# Reading the mutations in a minibinder against a colicin immunity domain

The target is a colicin immunity domain-containing protein from Pseudomonas aeruginosa.

Target sequence: MSKAMVDLAKQLVESKIGGSEFASKFFSQWRAERASGQLRGDDKNLGSCLSELFSLADSCVDGERVNQSDLTEVELRAEVKSTLARFKYI

Starting binder sequence: SLEELLAELGEPIANVLRRVGRRMGLSDEELEKVVKPIIEALKNGLESSEEEIKEIRENPQDFRAIYAVVKRLIETNSAVRAAFEKFRQ

Predicted complex (target, then binder):
């Protein structure tokens, strides 16, 4: 079980990285953990949290909002913070 | 017709699944094996949900809108959810 993606999300919340860097690194880490089998070792709480973070990372846009569901970096940071708190990682 | 409607709705859903699957690290071969069963489960779930059908038809290129419909079906339909459990693994 790895908390690397949760740690990455915490860096976004703390403004240590931007939304684009978060998304790129989140997806890269997800693919690495899938390939190594680490995702299968996640408990239910972590797995559910990471699935929601996946959706948030996928929603982030670099510029002008195109769809109502698109997230700016500020909105992404708020949603990621709320998700981490709900799943008790902060 | 219903058959024509289901064929029309399948492409927007498949595009969402391919995007999500590629981001999860599935190969093209893996995608072909899992996408069709998931689309069939989603189409069956959509037959009883006129509001979701309308949303997909009106926004066929809006990835986030279609993703929201798919997420609602996973949460409310056990057959759809079961198909997606294999997708995550």
């Amino acid at each position: 079980m790895s908390k690397a993606m949760v740690d990455l999300a915490k860096q976004l919340v703390e403004s240590k990285i931007g939304g684009s860097e978060f998304a790129s690194k989140f997806f890269s880490q997800w693919r690495a953990e899938r390939a190594s089998g680490q995702l299968r070792g996640d408990d239910k709480n972590l797995g559910s949290c990471l699935s929601e973070l996946f959706s948030l990372a996928d929603s982030c846009v670099d510029g002008e909002r195109v769809n109502q569901s698109d997230l700016t970096e500020v909105e992404l940071r708020a949603e990621v913070k709320s998700t981490l708190a709900r799943f008790k990682y902060i | 017709s219903l058959e024509e409607l289901l064929a029309e709705l399948g492409e927007p859903i498949a595009n969402v699944l391919r995007r999500v699957g590629r981001r999860m690290g599935l190969s093209d071969e893996e995608l072909e094996k899992v996408v069709k069963p998931i689309i069939e489960a989603l189409k069956n779930g959509l037959e009883s949900s006129e509001e979701e059908i309308k949303e997909i038809r009106e926004n066929p290129q809006d990835f986030r809108a279609i993703y929201a419909v798919v997420k609602r079906l996973i949460e409310t339909n056990s057959a759809v959810r079961a198909a997606f459990e294999k997708f995550r693994q």

All structures and outcomes here come from predicting and scoring complexes, and none is measured.

## Step 1: F63R and Y67F

On binder helix 4, F63 rests against target D58, and Y67 against target S55. What happens with F63R and Y67F?

The pair is expected to help, and this design becomes the parent, the base for further mutations. R63 forms salt bridges with target D58 and D70 and hydrogen-bonds to the D58 backbone, while F67 stays on target S55. Arginine plausibly suits this acidic patch, though either mutation could supply the gain.

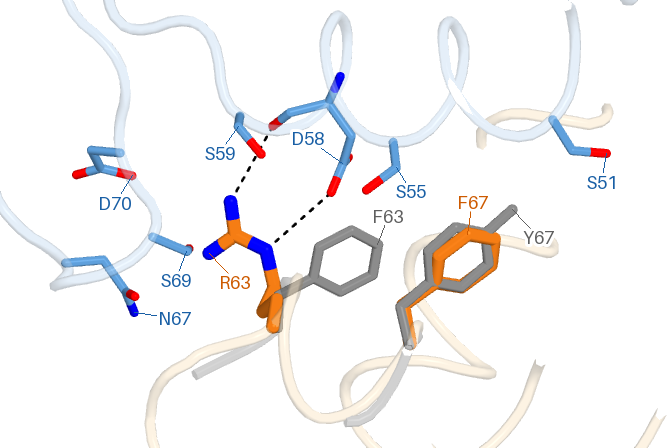
F63R and Y67F near target S55, D58 and D70, with the old binder laid onto the new pose, old side chains gray, new ones orange and target residues blue. Each close-up shows one of several predicted models, with close polar atoms joined by dashes; some don't hold up in repeat predictions, and the text doesn't count them.

## Step 2: A7G, K71L and A79E

Binder K71, on helix 4, grazes target E52, while A7 (helix 1) and A79 (helix 5) have no lasting target contact. How do A7G, K71L and A79E fare?

The modelled interaction gets stronger, and all three are kept. Only L71 reaches the target, settling against its S51 and E52. Leucine may fit this surface more snugly than a flexible lysine, but its effect is not isolated.

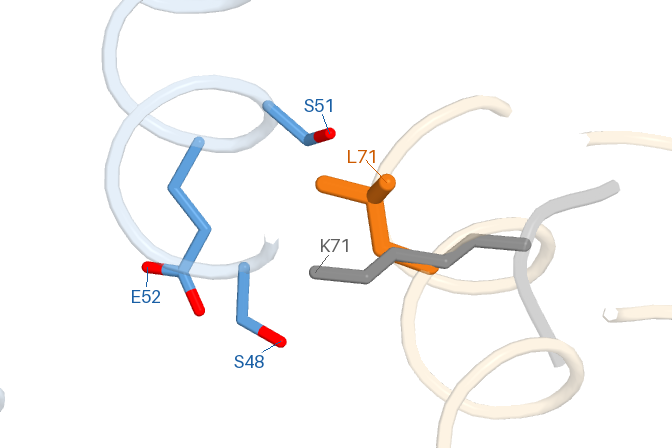
K71L beside target S48, S51 and E52.

## Step 3: F84Y

F84, on binder helix 5, just reaches target S51. What does adding a hydroxyl through F84Y do?

The design is predicted to bind more tightly and becomes the parent. Y84 both presses on target S51 and hydrogen-bonds to it, and binder R88 gains a hydrogen bond to the backbone of target L39. The likely benefit is a polar partner for the serine on a ring already in place.

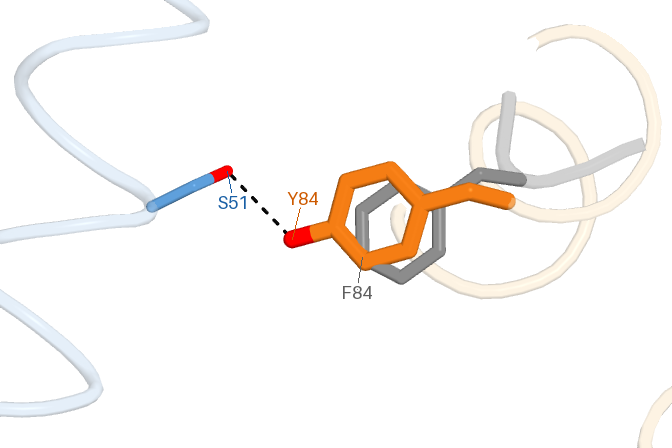
F84Y beside target S51.

## Step 4: R18L and Q61N

Binder loop residue Q61 has a backbone hydrogen bond with target N67, whereas R18, on helix 1, has no regular target partner. What follows from R18L and Q61N?

This is expected to be a much weaker binder, so the parent stays. N61 only skims target N67 and S69, and binder R63 loses its salt bridge to target D58. The loop may have shifted, or losing R18 may unsettle the binder indirectly.

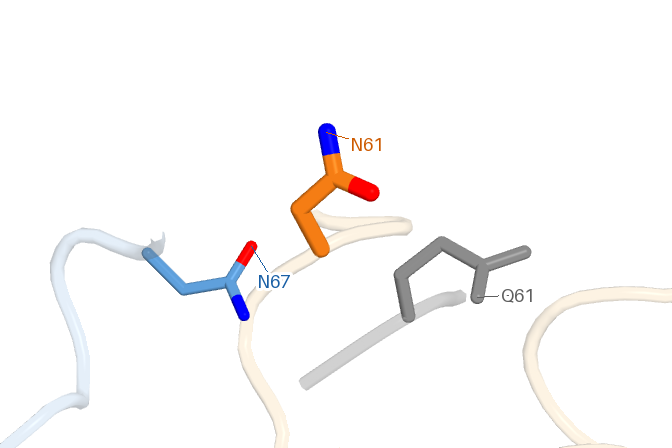
Q61N beside target N67.

## Step 5: I38L and Q61N

What if Q61N, at the loop position bonded to target N67, comes instead with I38L, on binder helix 2 and off the interface?

This combination is superior by the score and is carried forward. N61 touches target N67 only lightly and L38 stays out of contact, so the contacts do not explain the gain. Since asparagine is tolerated here, R18L becomes the likelier cause of the drop in step 4.

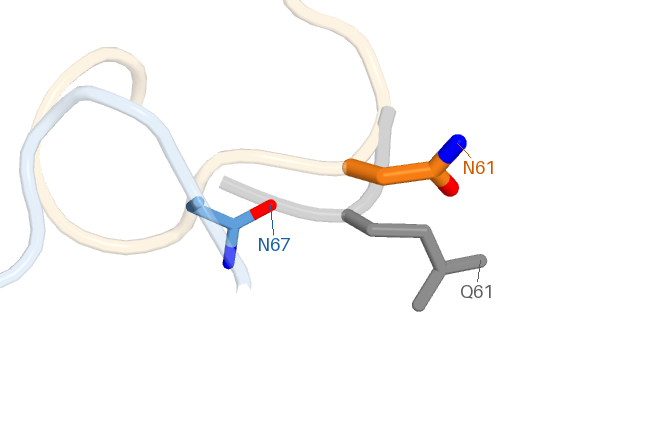
Q61N with target N67.

## Step 6: V20A, L26Y, N44K and A68M

Binder V20 (helix 1) lies on target F54, and loop residue L26 on target R34. Binder N44 (helix 2) and A68 (helix 4) lack stable target contacts. What comes of V20A, L26Y, N44K and A68M?

Together they are expected to help, and all pass into the parent. A20 and Y26 keep the same partners, K44 remains off the interface, and M68 now reaches target E52. Binder R19 gains a salt bridge to target D58, while binder E30 loses its own to target R34. Methionine's reach and a closer seating of helix 1 may both contribute, but the credit cannot be divided.

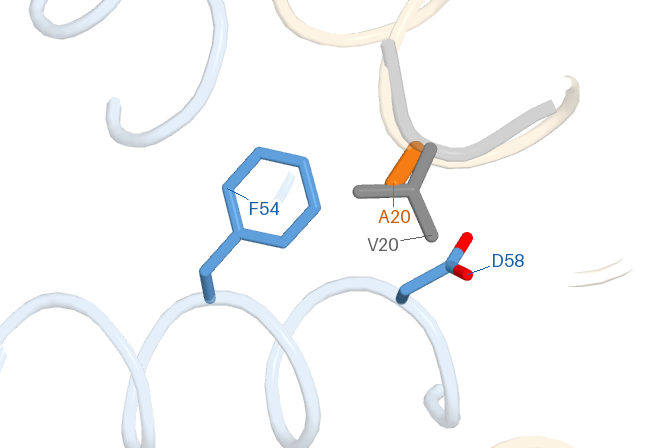
V20A near target F54 and D58.

## Step 7: A20P and R63F

Binder A20 sits on target F54, and R63 engages target D58, N67 and D70. How does the design respond to A20P and R63F?

It is predicted to bind far more weakly and is dropped. P20 still meets target F54, but F63 merely brushes target D58. Proline lacks the backbone NH that a helix uses for hydrogen bonding, so strain in helix 1 is a plausible cause, with an uncertain share for the lost arginine.

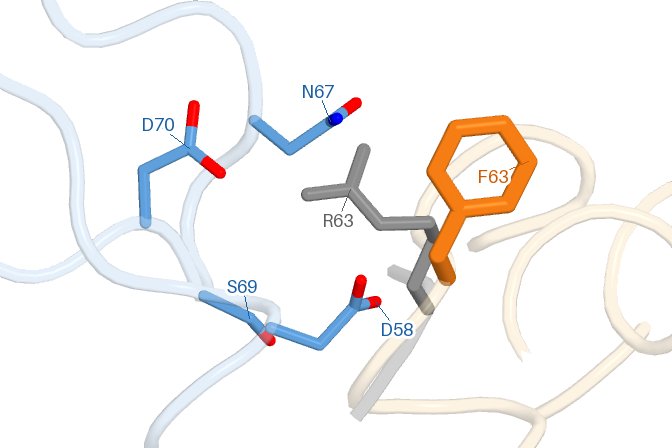
R63F among target D58, N67, S69 and D70.

## Step 8: A20G and D62N

Binder loop residue D62 leans on target Q68, and A20 on target F54. Does trimming a methyl with A20G and removing a charge with D62N matter?

The score is about level, and the parent stands. G20 has little contact with target F54, while N62 touches target Q68 and S69. Either both mutations are mild or their effects cancel.

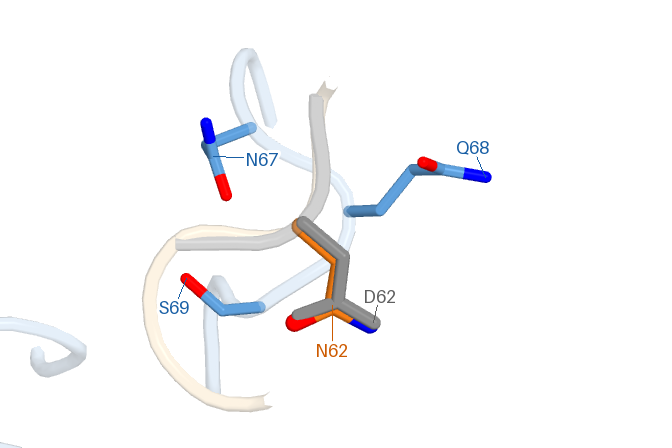
D62N near target N67, Q68 and S69.

## Step 9: N61A and E75V

Binder N61 has a backbone hydrogen bond with target N67, and E75, on helix 4, pairs with target K44. What do N61A and E75V change?

Predicted binding is much the same, and neither is kept. A61 retains the backbone bond, which needs no particular side chain. V75 gives up the salt bridge, suggesting that this charge pair adds little.

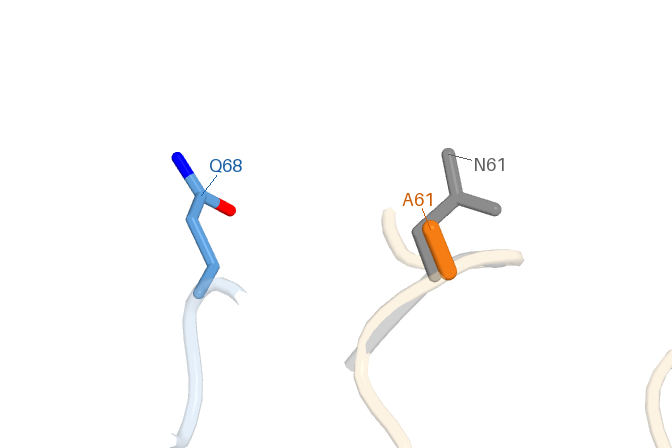
N61A beside target Q68.

## Step 10: L71Y

Binder L71 nestles against target S51 and E52. What is the effect of an aromatic ring here, through L71Y?

The mutation is expected to hurt, so leucine stays. Y71 keeps target E52 but loses S51, and neighboring binder M68 comes away from E52. The ring is probably too bulky for this stretch of helix 4 to sit well.

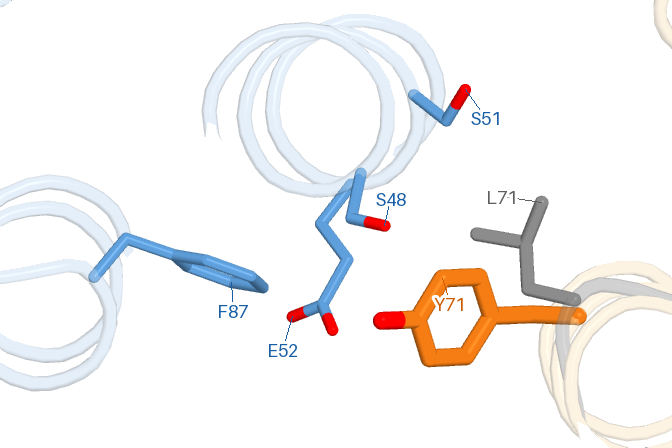
L71Y near target S48, S51, E52 and F87.

## Step 11: R88Q

R88, on binder helix 5, lies against target W30, forms a salt bridge with target D42 and hydrogen-bonds to the backbone of target L39. How does R88Q compare?

The modelled interaction gets weaker, and arginine is retained. Q88 holds on only to the packing against target W30. Glutamine apparently lacks the length and charge to engage the rest of this site.

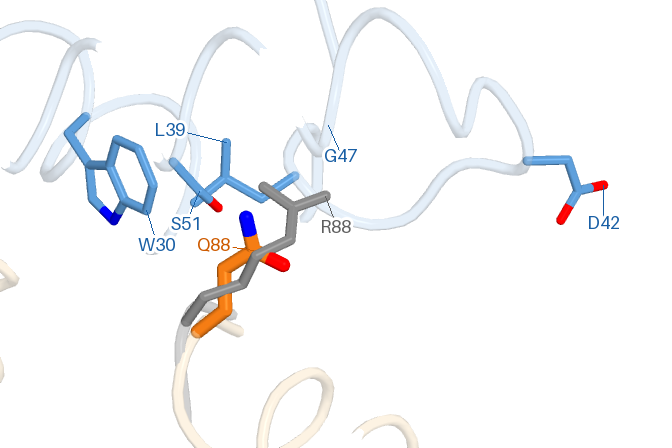
R88Q near target W30, L39 and D42.

## Step 12: D62N

What does D62N do alone, in the binder loop that touches target Q68?

It is expected to make no real difference and is not adopted. N62 again adds contact with target S69, while binder R64 loses its hydrogen bond to that serine's backbone. The negative charge at position 62 seems dispensable.

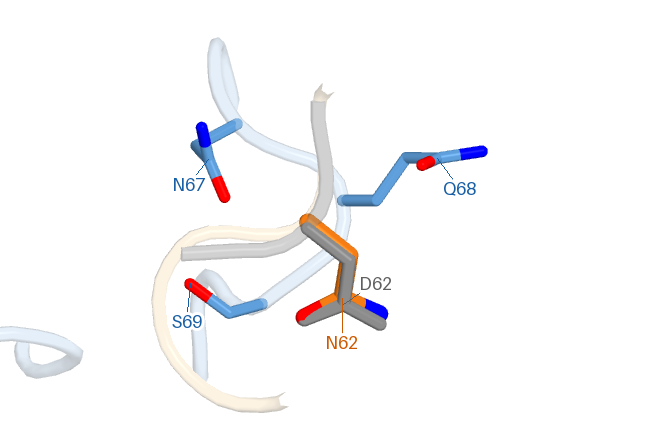
D62N beside target N67, Q68 and S69.

## Step 13: Y26L, D62N and E75N

Binder Y26, D62 and E75 meet target R34, Q68 and K44, respectively. Where do Y26L, D62N and E75N lead?

The result is inferior by the score and is set aside. The binder docks differently: L26 still meets target R34, N62 hydrogen-bonds to target W30, and N75 has no partner. Because D62N and the loss of E75 were tolerated earlier, suspicion falls on Y26L, though the combination could be responsible.

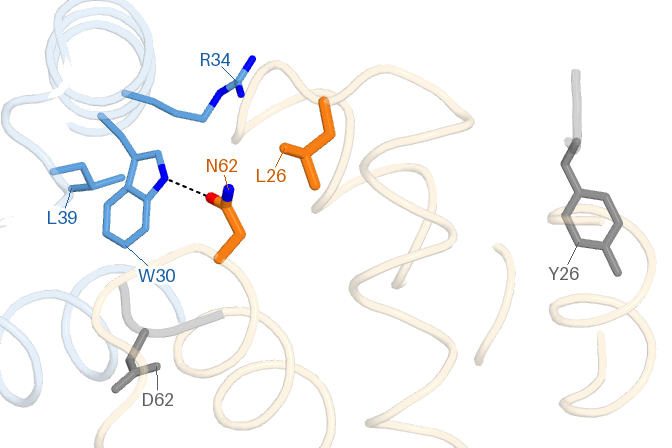
D62N and Y26L near target W30, R34 and L39, with the old binder laid onto the new pose.

## Step 14: A20G

Binder A20 offers its methyl group to target F54. What happens when A20G alone removes it?

The modelled interaction is essentially unchanged, and the parent keeps alanine. G20 scarcely reaches target F54, so that methyl contact appears to contribute little.

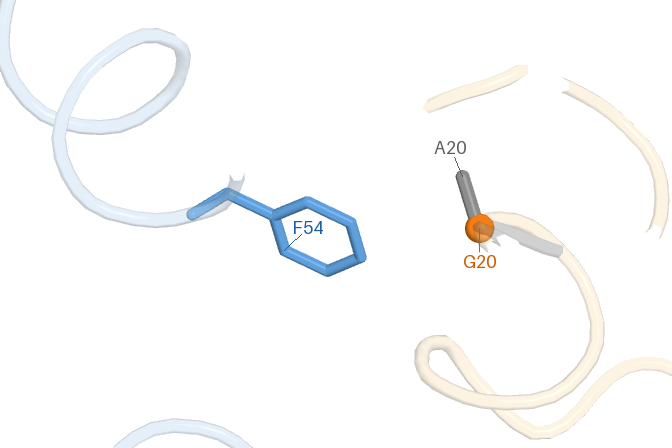
A20G beside target F54.

## Step 15: R63L and M68K

On binder helix 4, R63 bridges target D58 and D70, and M68 rests on target E52. What if R63L removes a positive charge while M68K adds one?

The design is expected to be a weaker binder and is discarded. Neither new side chain holds a target contact, so lysine does not pair with target E52 despite the opposite charge. Lost contacts at either position could account for the decline.

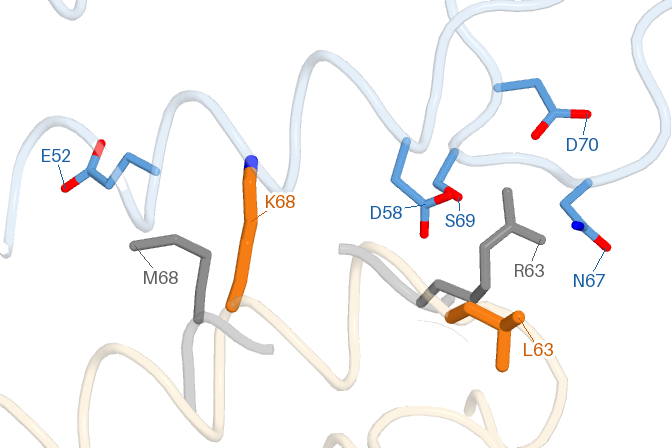
R63L and M68K near target E52, D58, N67 and D70.

## Step 16: N61Q and R63F

Binder N61 bonds to target N67, and R63 to target D58, N67 and D70. What results from restoring the starting residues with N61Q and R63F?

Predicted binding holds about steady, and the parent remains. Q61 keeps the backbone bond, and F63 now lies against target F54 and D58. Aromatic packing may make up for the salt bridges, which points to A20P as the main problem in step 7.

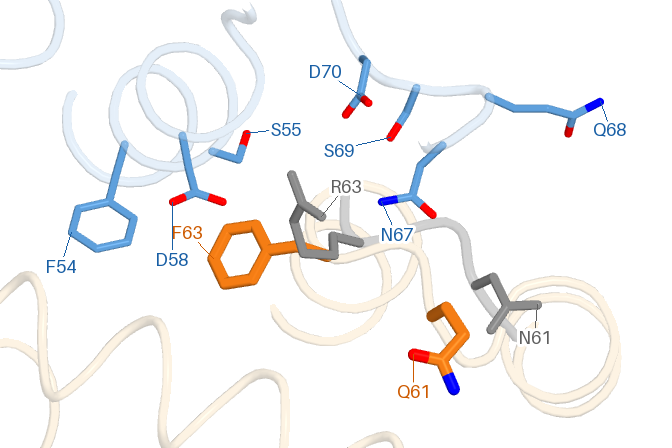
R63F and N61Q near target F54, D58, N67 and D70.

## Step 17: D62N and R64P

Binder R64, on helix 4, hydrogen-bonds to target S59 and the S69 backbone and touches target L71. Binder D62 adjoins target Q68. How do D62N and R64P play out?

They are expected to hurt badly and are rejected. The binder takes a different pose, with neither position in lasting contact. D62N alone was neutral, so R64P is the probable cause, through lost arginine contacts, a constrained backbone or both.

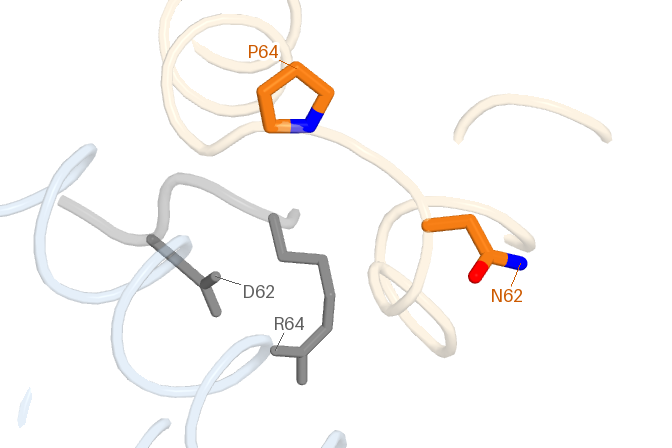
R64P and D62N, with the old binder laid onto the new pose.

## Step 18: R23K

R23, on binder helix 1, lies across target F27 and F54, pairs with target D58 and has a backbone hydrogen bond with target R31. What does R23K do?

The two designs are comparable by the score, and arginine stays. K23 reproduces these contacts, suggesting that a long chain with a positive tip is enough.

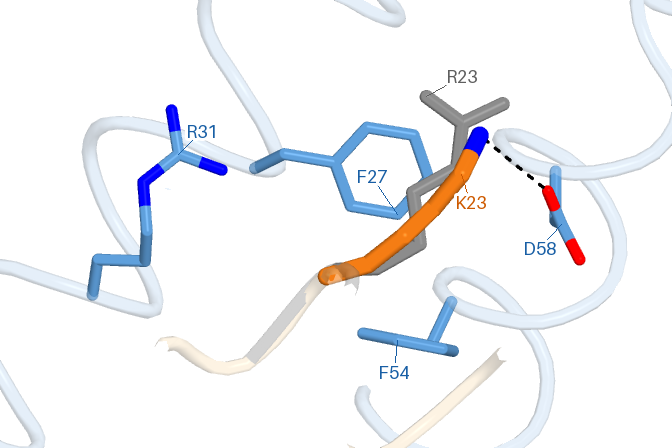
R23K among target F27, R31, F54 and D58.

## Step 19: Y26D and R63E

Binder Y26 leans on target R34, and R63 pairs with target D58 and D70. What happens when Y26D and R63E make both positions acidic?

The modelled interaction gets much weaker, and neither is kept. D26 forms a salt bridge with target R34, but E63 puts a negative charge close to target D58. That repulsion is the likeliest cause, although losing tyrosine may add to it.

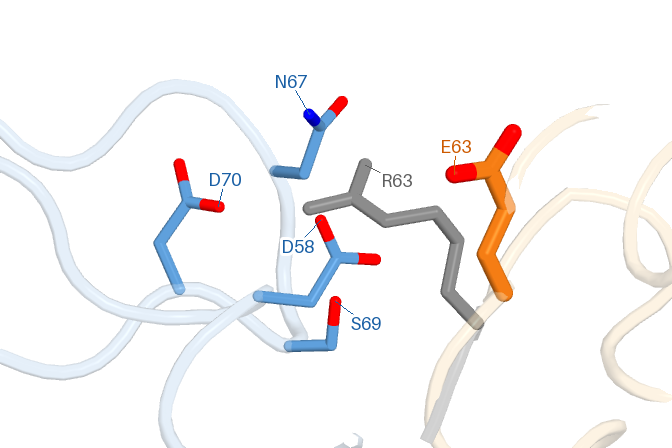
R63E near target D58, N67, S69 and D70.

## The resulting design

The best design is the parent from step 6, carrying A7G, V20A, L26Y, I38L, N44K, Q61N, F63R, Y67F, A68M, K71L, A79E and F84Y. Its interface is confidently modelled, and it is predicted to bind far more tightly than the starting design.

Final binder sequence: SLEELLGELGEPIANVLRRAGRRMGYSDEELEKVVKPLIEALKKGLESSEEEIKEIRENPNDRRAIFMVVLRLIETNSEVRAAYEKFRQ

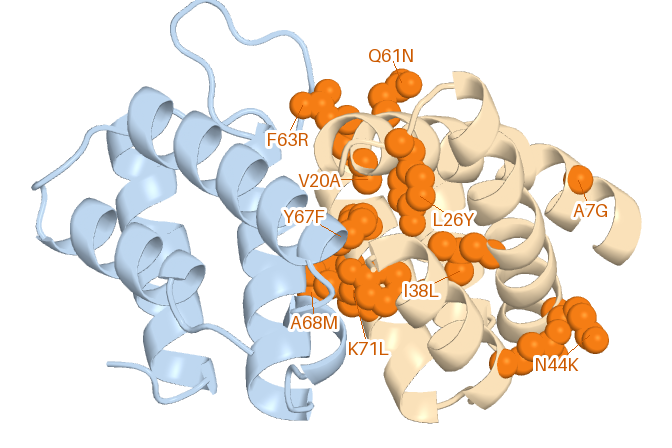
The whole final complex, with the target pale blue, the binder pale orange and side chains that differ from the start as orange spheres.

## What this target wants from a binder

The predictions favor positive charge around target D58 and D70, supplied by binder R19, R23 and R63. Lysine serves equally at 23, and phenylalanine appears acceptable at 63 when it can reach target F54. Beside them, binder R64 ties helix 4 to target S59 and S69, while binder M24 covers target W30 and F54.

Along the target helix bearing S51, E52 and S55, the favored design packs nonpolar F67, M68 and L71. The clearest preferences, each from a single mutation, are leucine over tyrosine at binder position 71, tyrosine over phenylalanine at 84 to bond with target S51, and arginine over glutamine at 88 to reach target L39 and D42. Binder Y26 against target R34 has more tentative support.

Binder positions 61, 62 and 75 tolerate some change, and position 20 accepts alanine or glycine. Though tested only in combinations, proline at 20 or 64, an acid at 63, R63L with M68K, and probably R18L are what the predictions advise against.